# Fitting a nanobody to a PadR domain

The binder covers a mostly helical surface on the target, a transcription regulator PadR N-terminal domain-containing protein from Alphaproteobacteria. Glycine, proline, valine and tyrosine form the middle of this patch, with charged side chains around it and a lysine-bearing strand alongside.

Target sequence: MGGRHGHGRGGMGRRGGRPLGHGDLRLLILSLINETPRHGYDLIQEIETRTGGTYKPSPGVIYPALEIIQDLGLAEVRTEDGKKTFHITDEGKAELEREAATVSAIHERLADLLRAEADVDPTDVRTAMHRLRHAIIKTVRHNMANEARQRRIVEILNAAKDEIDSLD

Starting nanobody (VHH): QLQLVETGGGLVKPGGSLRLSCVVSGFTYNVVADAWVRQAPGKELEWVSDIDLDDGKTYYADSVKGRFTISTDNAKNTLYLQMSSLKPEDTAVYYCARIAREGSDPELYWGQGTQVTVSS

Here is the predicted structure of the unmutated complex.
Amino acid sequence: MGGRHGHGRGGMGRRGGRPLGHGDLRLLILSLINETPRHGYDLIQEIETRTGGTYKPSPGVIYPALEIIQDLGLAEVRTEDGKKTFHITDEGKAELEREAATVSAIHERLADLLRAEADVDPTDVRTAMHRLRHAIIKTVRHNMANEARQRRIVEILNAAKDEIDSLD
Amino acid sequence: QLQLVETGGGLVKPGGSLRLSCVVSGFTYNVVADAWVRQAPGKELEWVSDIDLDDGKTYYADSVKGRFTISTDNAKNTLYLQMSSLKPEDTAVYYCARIAREGSDPELYWGQGTQVTVSS
């Protein structure tokens, strides 16, 4: 029941569109810091980018969520080069495993928002990159331990890089 | 040195109203947002509402939208939560929080909380 009704995303123009319930937001945050440690503003930017700009969580929802995740022992903060970076803990990784179906559904919902936004602006390179990343992660996740598939993905990416480099 | 003090909690019957206040004292350079967060008995903390102090936009959890209103009085350095049509499930300790940039990273400052009990 935490999803958006009617996909009113296009008319919002505000951060107040809510594709995620509060518990889903915590799992999304954990999933993102599991990919790589991140600063709080980086989380806001990443979520905005993964939804094609249709959802930008406020600092007022993100920072309390980060405090809650830390209090639960699921994440920890480290100060690196004068900046606070959030790192997932072993318990946080266990939580993602316990909620794997929910985590997968959350990322599919974000990908759906991104796909719809790409239909609106097909020249948005940023959106195209996130669709590619999602496809790669989904393919690797469904074919874990398939080194031939992973090698093929790397070949495709290297060829795309070469082609982009040849543009003038 | 930054202190947030909530007042206005209490016992109220279903359908009633309360206005929570959060008086902020001390010095904060770059306030980014103020928020209300609550914790019902035996439950995890739940974000309720926030106000973005750059553009004044307000946001609400679905569970309270249409019933609660967040506002500020900058002259009194006070954050408010006007609660109406209160329900038993609104029973919780309510905390105010301020998000401010100290140096390069935002920091979150909590109040001590005020109890709201909605019961017959």

All structures and binding effects here are computed, not measured, and may be mistaken. Numbering is sequential along each chain, with no antibody scheme. Each design mutates the incumbent, the best binder so far. Target residues are marked as such; all others are the binder's.

## 1. Val32→Ala and Asp55→Glu

Val32 in CDR1 rests on target Pro59, while Asp55 in CDR2 has no stable partner. Is this design predicted to be a better, worse or equivalent binder?

Result: A better binder, as predicted, and the new incumbent. Ala32 keeps its contact, Glu55 forms a salt bridge with target Lys56, and Ala33 and Asp52 meet target Pro59 and Ser58, respectively. Either glutamate's reach or alanine's smaller size may help.

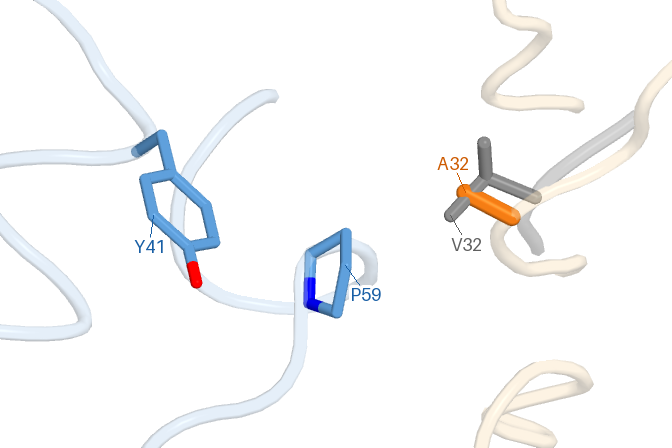
Val32→Ala beside target Tyr41 and Pro59, with the old side chain gray, the new one orange and target residues blue. Each close-up shows one of several predicted models, with close polar atoms joined by dashes; the discussion ignores those that don't recur across predictions.

## 2. Pro106→Met and Leu108→Phe

In CDR3, Pro106 lies against target Tyr63 and Leu108 against target Glu67. How do these mutations alter the modelled interaction?

Result: It is greatly diminished, so the incumbent stays. No reliable binding arrangement emerges; the larger side chains may crowd the helix.

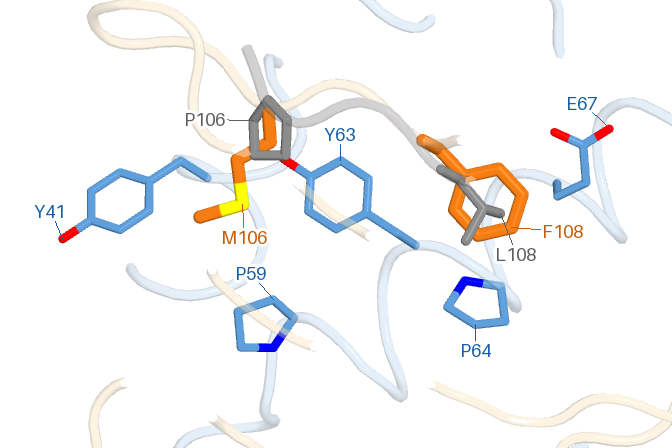
Pro106→Met and Leu108→Phe near target Tyr63, Pro64 and Glu67.

## 3. Asp52→Gly and Ser104→Tyr

Asp52 in CDR2 touches target Ser58; Ser104 in CDR3 grazes target Gly82 and Lys83. Is the design predicted to be affinity-enhancing, affinity-reducing or neutral?

Result: Strongly affinity-reducing in the prediction. Tyr104 contacts target His39, Asp42, Lys83 and Lys84, but the binder shifts, Gly52 has no lasting partner and Glu55 loses its salt bridge. New contacts need not mean a better design.

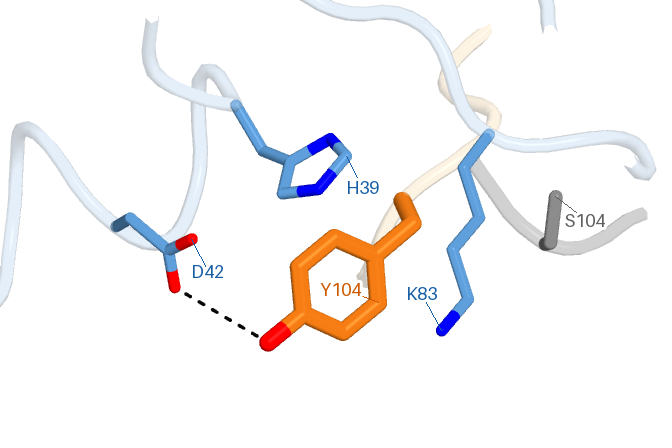
Ser104→Tyr near target His39, Asp42 and Lys83, with the old binder overlaid on the new pose.

## 4. Tyr59→Glu and Asp105→Gln

Tyr59 in CDR2 leans on target Arg18 and Ser58. Asp105 in CDR3 lies along target Lys83 and Lys84, hydrogen-bonding to the latter's backbone. Is the expected effect on affinity enhancing, neutral or detrimental?

Result: Severely detrimental, with no dependable modelled pose. Removing negative charge beside the lysines may contribute, though neither mutation is isolated.

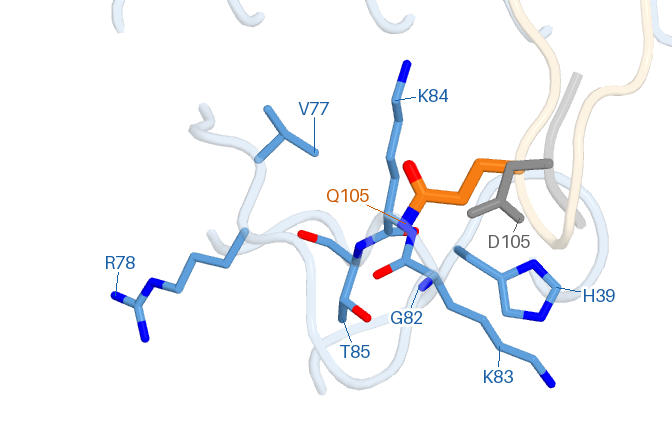
Asp105→Gln overlaid on the earlier pose, near target Lys83 and Lys84.

## 5. Asp52→Ser and Ser104→Arg

Asp52 sits against target Ser58, and Ser104 skims target Gly82 and Lys83. Is this design predicted to bind worse than the incumbent?

Result: Yes, far worse. Arg104 hydrogen-bonds to the backbone of target Asp81, but Ser52 makes little contact. The binder moves, parting Leu45 from target Arg26 and Leu108 from target Glu67. Losing Asp52 is a possible cause shared with design 3, although position 104 changes in both.

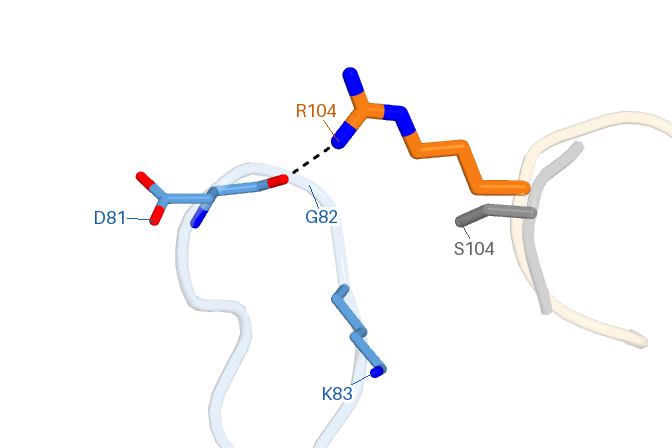
Ser104→Arg beside target Asp81, Gly82 and Lys83.

## 6. Asp50→Asn

Asp50 in CDR2 forms a salt bridge with target Arg18, hydrogen-bonds to target Ser58 and covers target Gly60. Should we expect a better, worse or equivalent binder?

Result: A worse predicted binder. Asn50 keeps these contacts except the salt bridge, and the pose shifts, also breaking Glu55's bridge. Keeping aspartate's bulk without its charge may be a poor trade.

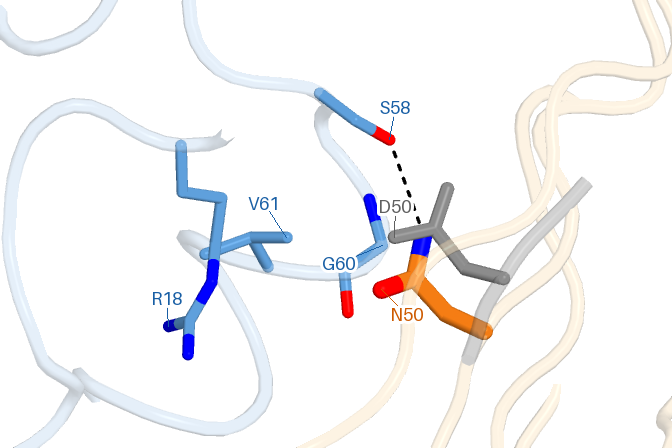
Asp50→Asn among target Arg18, Ser58 and Gly60.

## 7. Asp105→Trp

Asp105 holds the strand at target Lys83 and Lys84. What does tryptophan do to the computed interaction?

Result: It diminishes it sharply, leaving the binder's placement uncertain. A bulky ring probably cannot replace a short carboxylate bonded to the target's backbone.

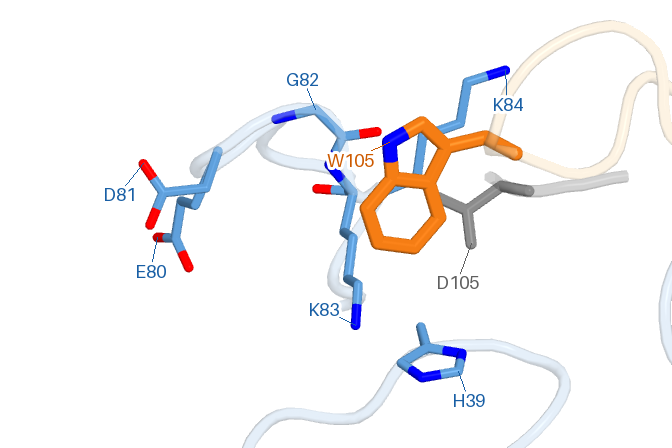
Asp105→Trp overlaid on the earlier pose, near target Gly82, Lys83 and Lys84.

## 8. Asp52→Lys and Asp105→Tyr

Asp52 meets target Ser58, and Asp105 meets target Lys83 and Lys84. Would you classify the design as affinity-enhancing, affinity-reducing or neutral?

Result: Predicted to be heavily affinity-reducing, with no trustworthy pose. Losing both acids and adding a lysine plausibly suits the nearby basic residues poorly.

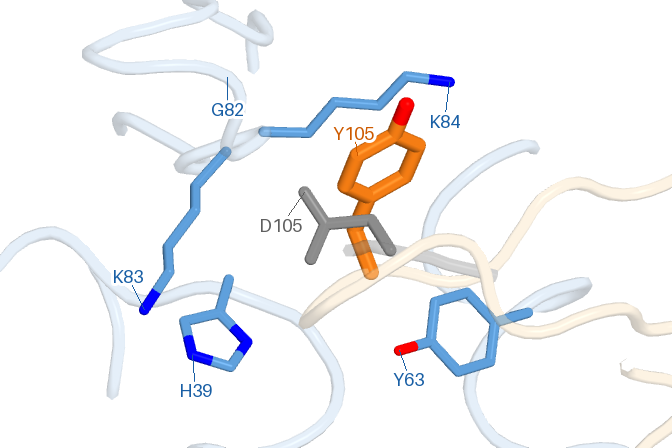
Asp105→Tyr overlaid on the earlier pose, near target His39, Lys83 and Lys84.

## 9. Asp50→Trp and Pro106→Leu

Asp50 engages target Arg18, Ser58 and Gly60; Pro106 touches target Tyr63. Is the effect on modelled affinity enhancing, neutral or detrimental?

Result: Highly detrimental, so design 1 remains the incumbent. The binder cannot be placed with confidence. Tryptophan may lack room against the helix, though leucine could also contribute.

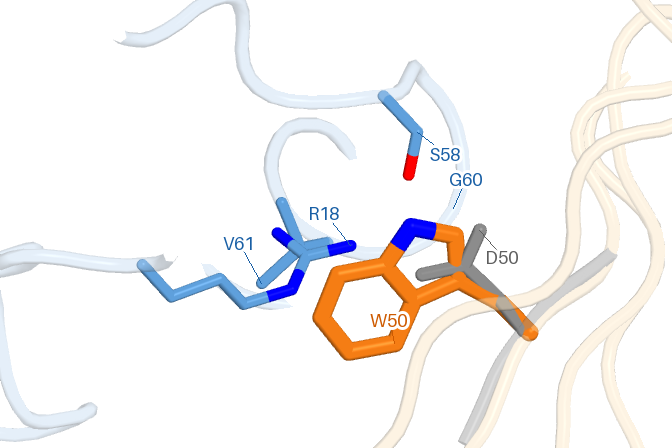
Asp50→Trp overlaid on the earlier pose, near target Arg18, Ser58 and Gly60.

## 10. Pro106→Ala and Glu107→Ser

Pro106 rests on target Tyr63, and its neighbour Glu107 forms a salt bridge with target Lys84. Is predicted binding worse than the incumbent's?

Result: No, it is better, and both mutations carry forward. Ala106 retains the tyrosine contact and Ser107 hydrogen-bonds to the lysine. In the framework, Val37 gains target Pro64, while Trp47 gains target His22 and a hydrogen bond to target Gly60's backbone. Smaller loop residues may let the framework settle closer.

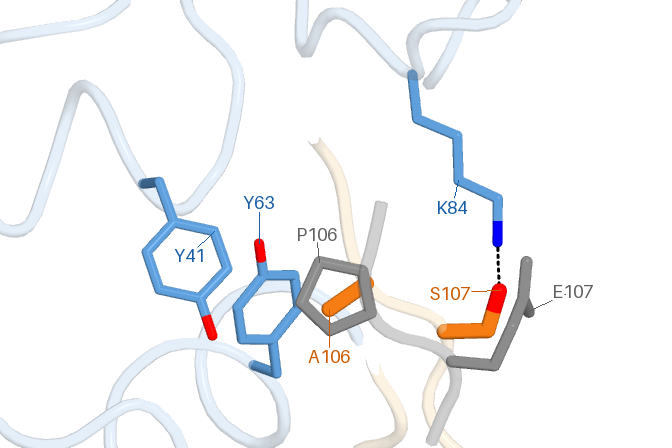
Pro106→Ala and Glu107→Ser beside target Tyr41, Tyr63 and Lys84.

## 11. Tyr59→Leu and Leu108→Phe

Tyr59 contacts target Arg18 and Ser58; Leu108 now spans target Tyr63, Pro64 and Glu67. Is the modelled binder better, worse or equivalent?

Result: Much worse. Leu59 only brushes target Ser58, Phe108 loses target Tyr63, and a shifted pose breaks hydrogen bonds from Leu45 and Trp47. Phe108 also appears in design 2, suggesting, without proving, that its ring fits poorly.

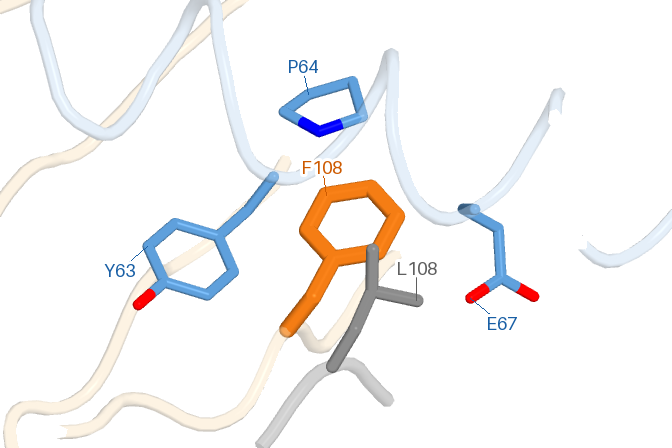
Leu108→Phe against target Tyr63, Pro64 and Glu67.

## 12. Asp50→Ser

In this incumbent, Asp50 bonds to target Ser58 and touches target Gly60, but lacks its earlier salt bridge. How does serine alter the predicted interaction?

Result: The interaction is enhanced, making this the incumbent. Ser50 hydrogen-bonds to target Gly60's backbone. Leu45, Trp47 and Tyr59 gain target Asp71, Pro64 and Val61, respectively, though some other contacts lapse. Serine, shorter than asparagine or tryptophan, probably fits better against the helix.

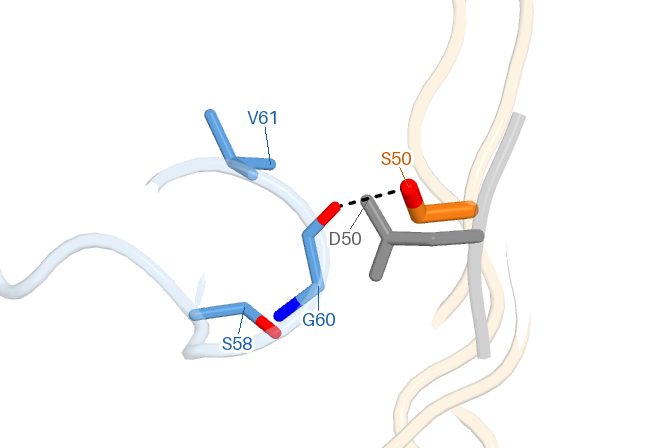
Asp50→Ser beside target Ser58, Gly60 and Val61.

## 13. Tyr59→Ile

Tyr59 now lies on target Ser58 and Val61. Is isoleucine expected to be affinity-enhancing, affinity-reducing or neutral?

Result: About neutral in the prediction, so tyrosine stays. Ile59 keeps target Val61, while Asp52 picks up target Ser58. An aromatic ring seems dispensable in this setting.

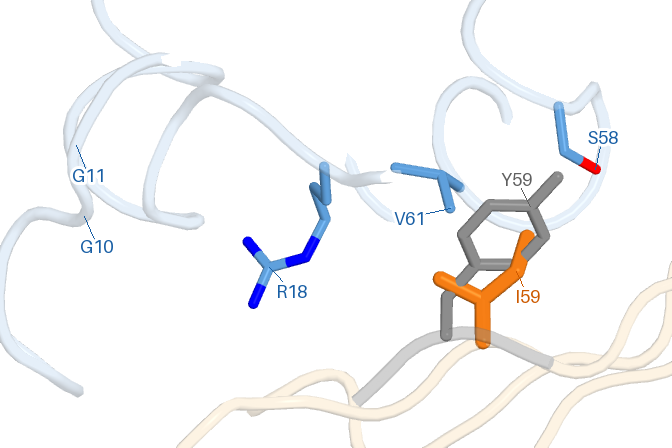
Tyr59→Ile near target Arg18, Ser58 and Val61.

## 14. Ile99→Leu

Ile99 in CDR3 presses on target Tyr63 and Pro64. Is the effect on computed affinity enhancing, neutral or detrimental?

Result: Roughly neutral, and isoleucine remains. Leu99 keeps target Tyr63 and trades target Pro64 for target Pro59. The similarly sized hydrophobic side chains probably serve equally well.

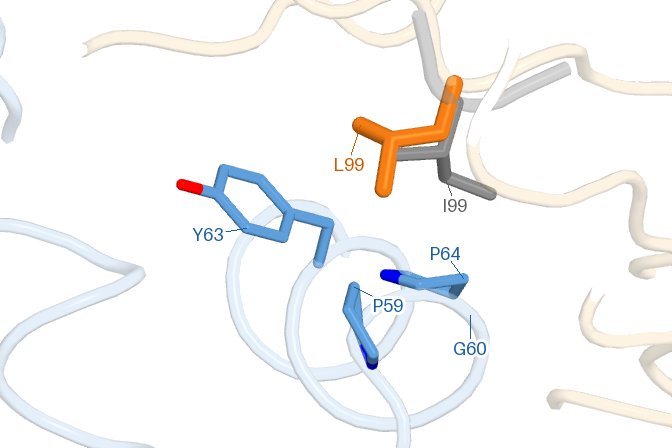
Ile99→Leu among target Pro59, Tyr63 and Pro64.

## 15. Ser50→Asp and Ala106→Gly

Ser50 bonds to target Gly60's backbone, and Ala106 nestles against target Tyr41 and Tyr63. Is the design expected to bind worse than the incumbent?

Result: Yes, worse. Asp50 bonds to target Ser58 again, Gly106 exchanges packing for a backbone hydrogen bond to target Tyr63, and framework contacts rearrange. Design 12 suggests that the reversion contributes; glycine's share is unknown.

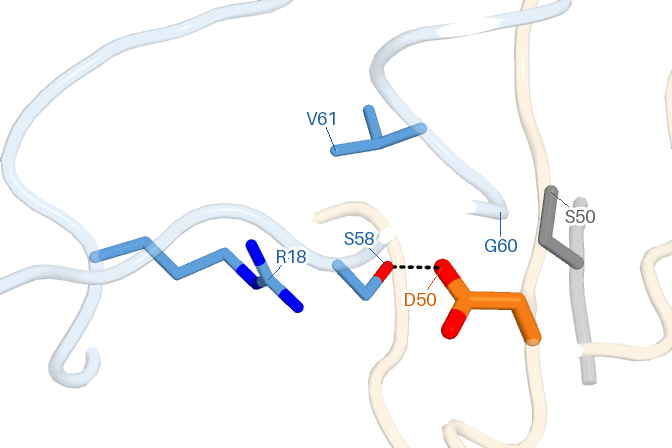
Ser50→Asp near target Arg18, Ser58 and Gly60.

## 16. Ser104→Glu and Asp105→Val

Ser104 lightly touches target Tyr41 and Lys83, while Asp105 bonds to target Lys84's backbone. Is the predicted binder better, worse or equivalent?

Result: Worse, so neither mutation is kept. Glu104 forms a salt bridge with target Lys83, and Val105 rests on that lysine. These gains may not repay the lost backbone bond.

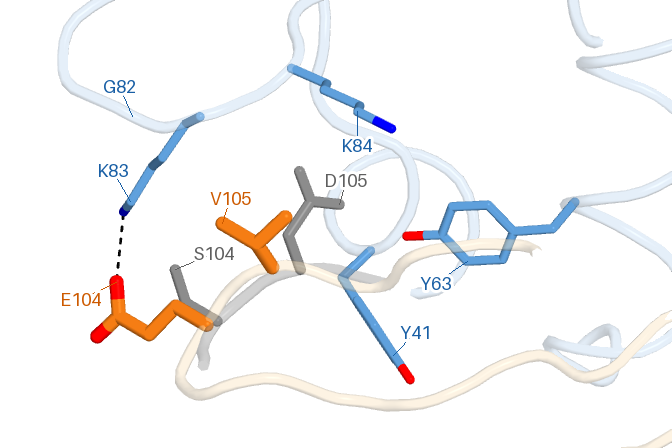
Ser104→Glu and Asp105→Val near target Tyr41, Lys83 and Lys84.

## 17. Ala33→Val

Ala33 in CDR1 makes only glancing contact with target Pro59 and Gly60. How does valine change the modelled interaction?

Result: It is greatly diminished. With no reliable pose, contacts cannot explain why, but a branched side chain may need more room than this spot offers.

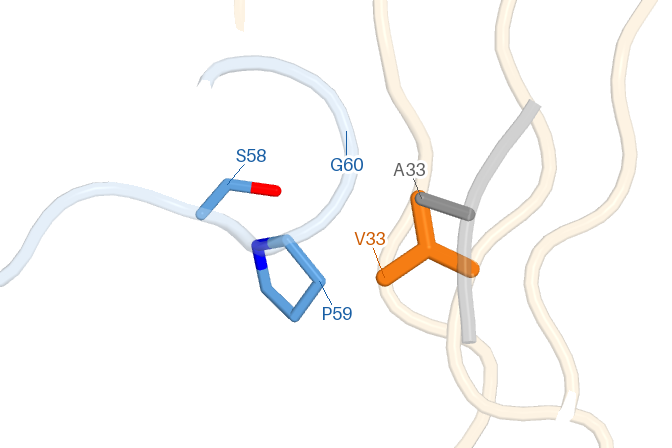
Ala33→Val beside target Ser58, Pro59 and Gly60.

## What the predictions favor

Design 12 is the overall best, carrying Val32→Ala, Asp50→Ser, Asp55→Glu, Pro106→Ala and Glu107→Ser. It is predicted to bind far better than the start, with a confidently modelled interface.

Final sequence: QLQLVETGGGLVKPGGSLRLSCVVSGFTYNVAADAWVRQAPGKELEWVSSIDLDEGKTYYADSVKGRFTISTDNAKNTLYLQMSSLKPEDTAVYYCARIAREGSDASLYWGQGTQVTVSS

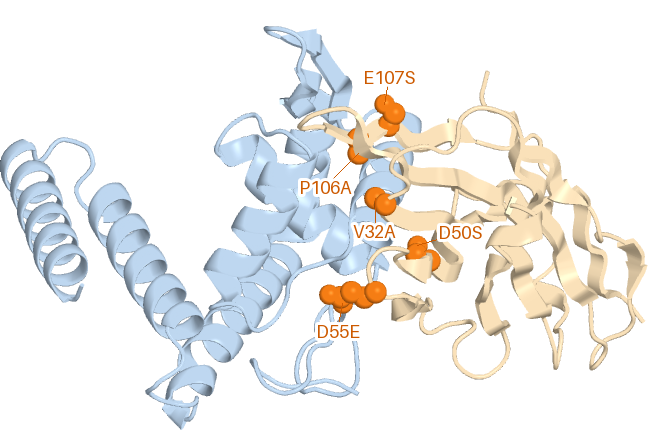
The final complex, with the target pale blue, the binder pale orange and side chains that differ from the start as orange spheres.

The predictions favor small residues facing target Pro59 and Gly60: alanine at 32 and 33, and a hydrogen-bonding serine at 50. They also favor Ala106 and Ser107, although these arrive together, as do Ala32 and Glu55.

Hydrophobic packing comes from Leu45, Trp47, Tyr59, Ile99 and Leu108, with isoleucine tolerated at 59 and leucine at 99. Polar links surround it: Glu44 pairs with target Arg26, Trp110 bonds to target Glu67, and Asp105 and Ser107 hold target Lys84.

The predictions favor keeping Asp105 and, less certainly, Asp52. They disfavor added bulk at 33 and 105 and, on evidence from paired mutations only, large side chains at 50, 104, 106 and 108.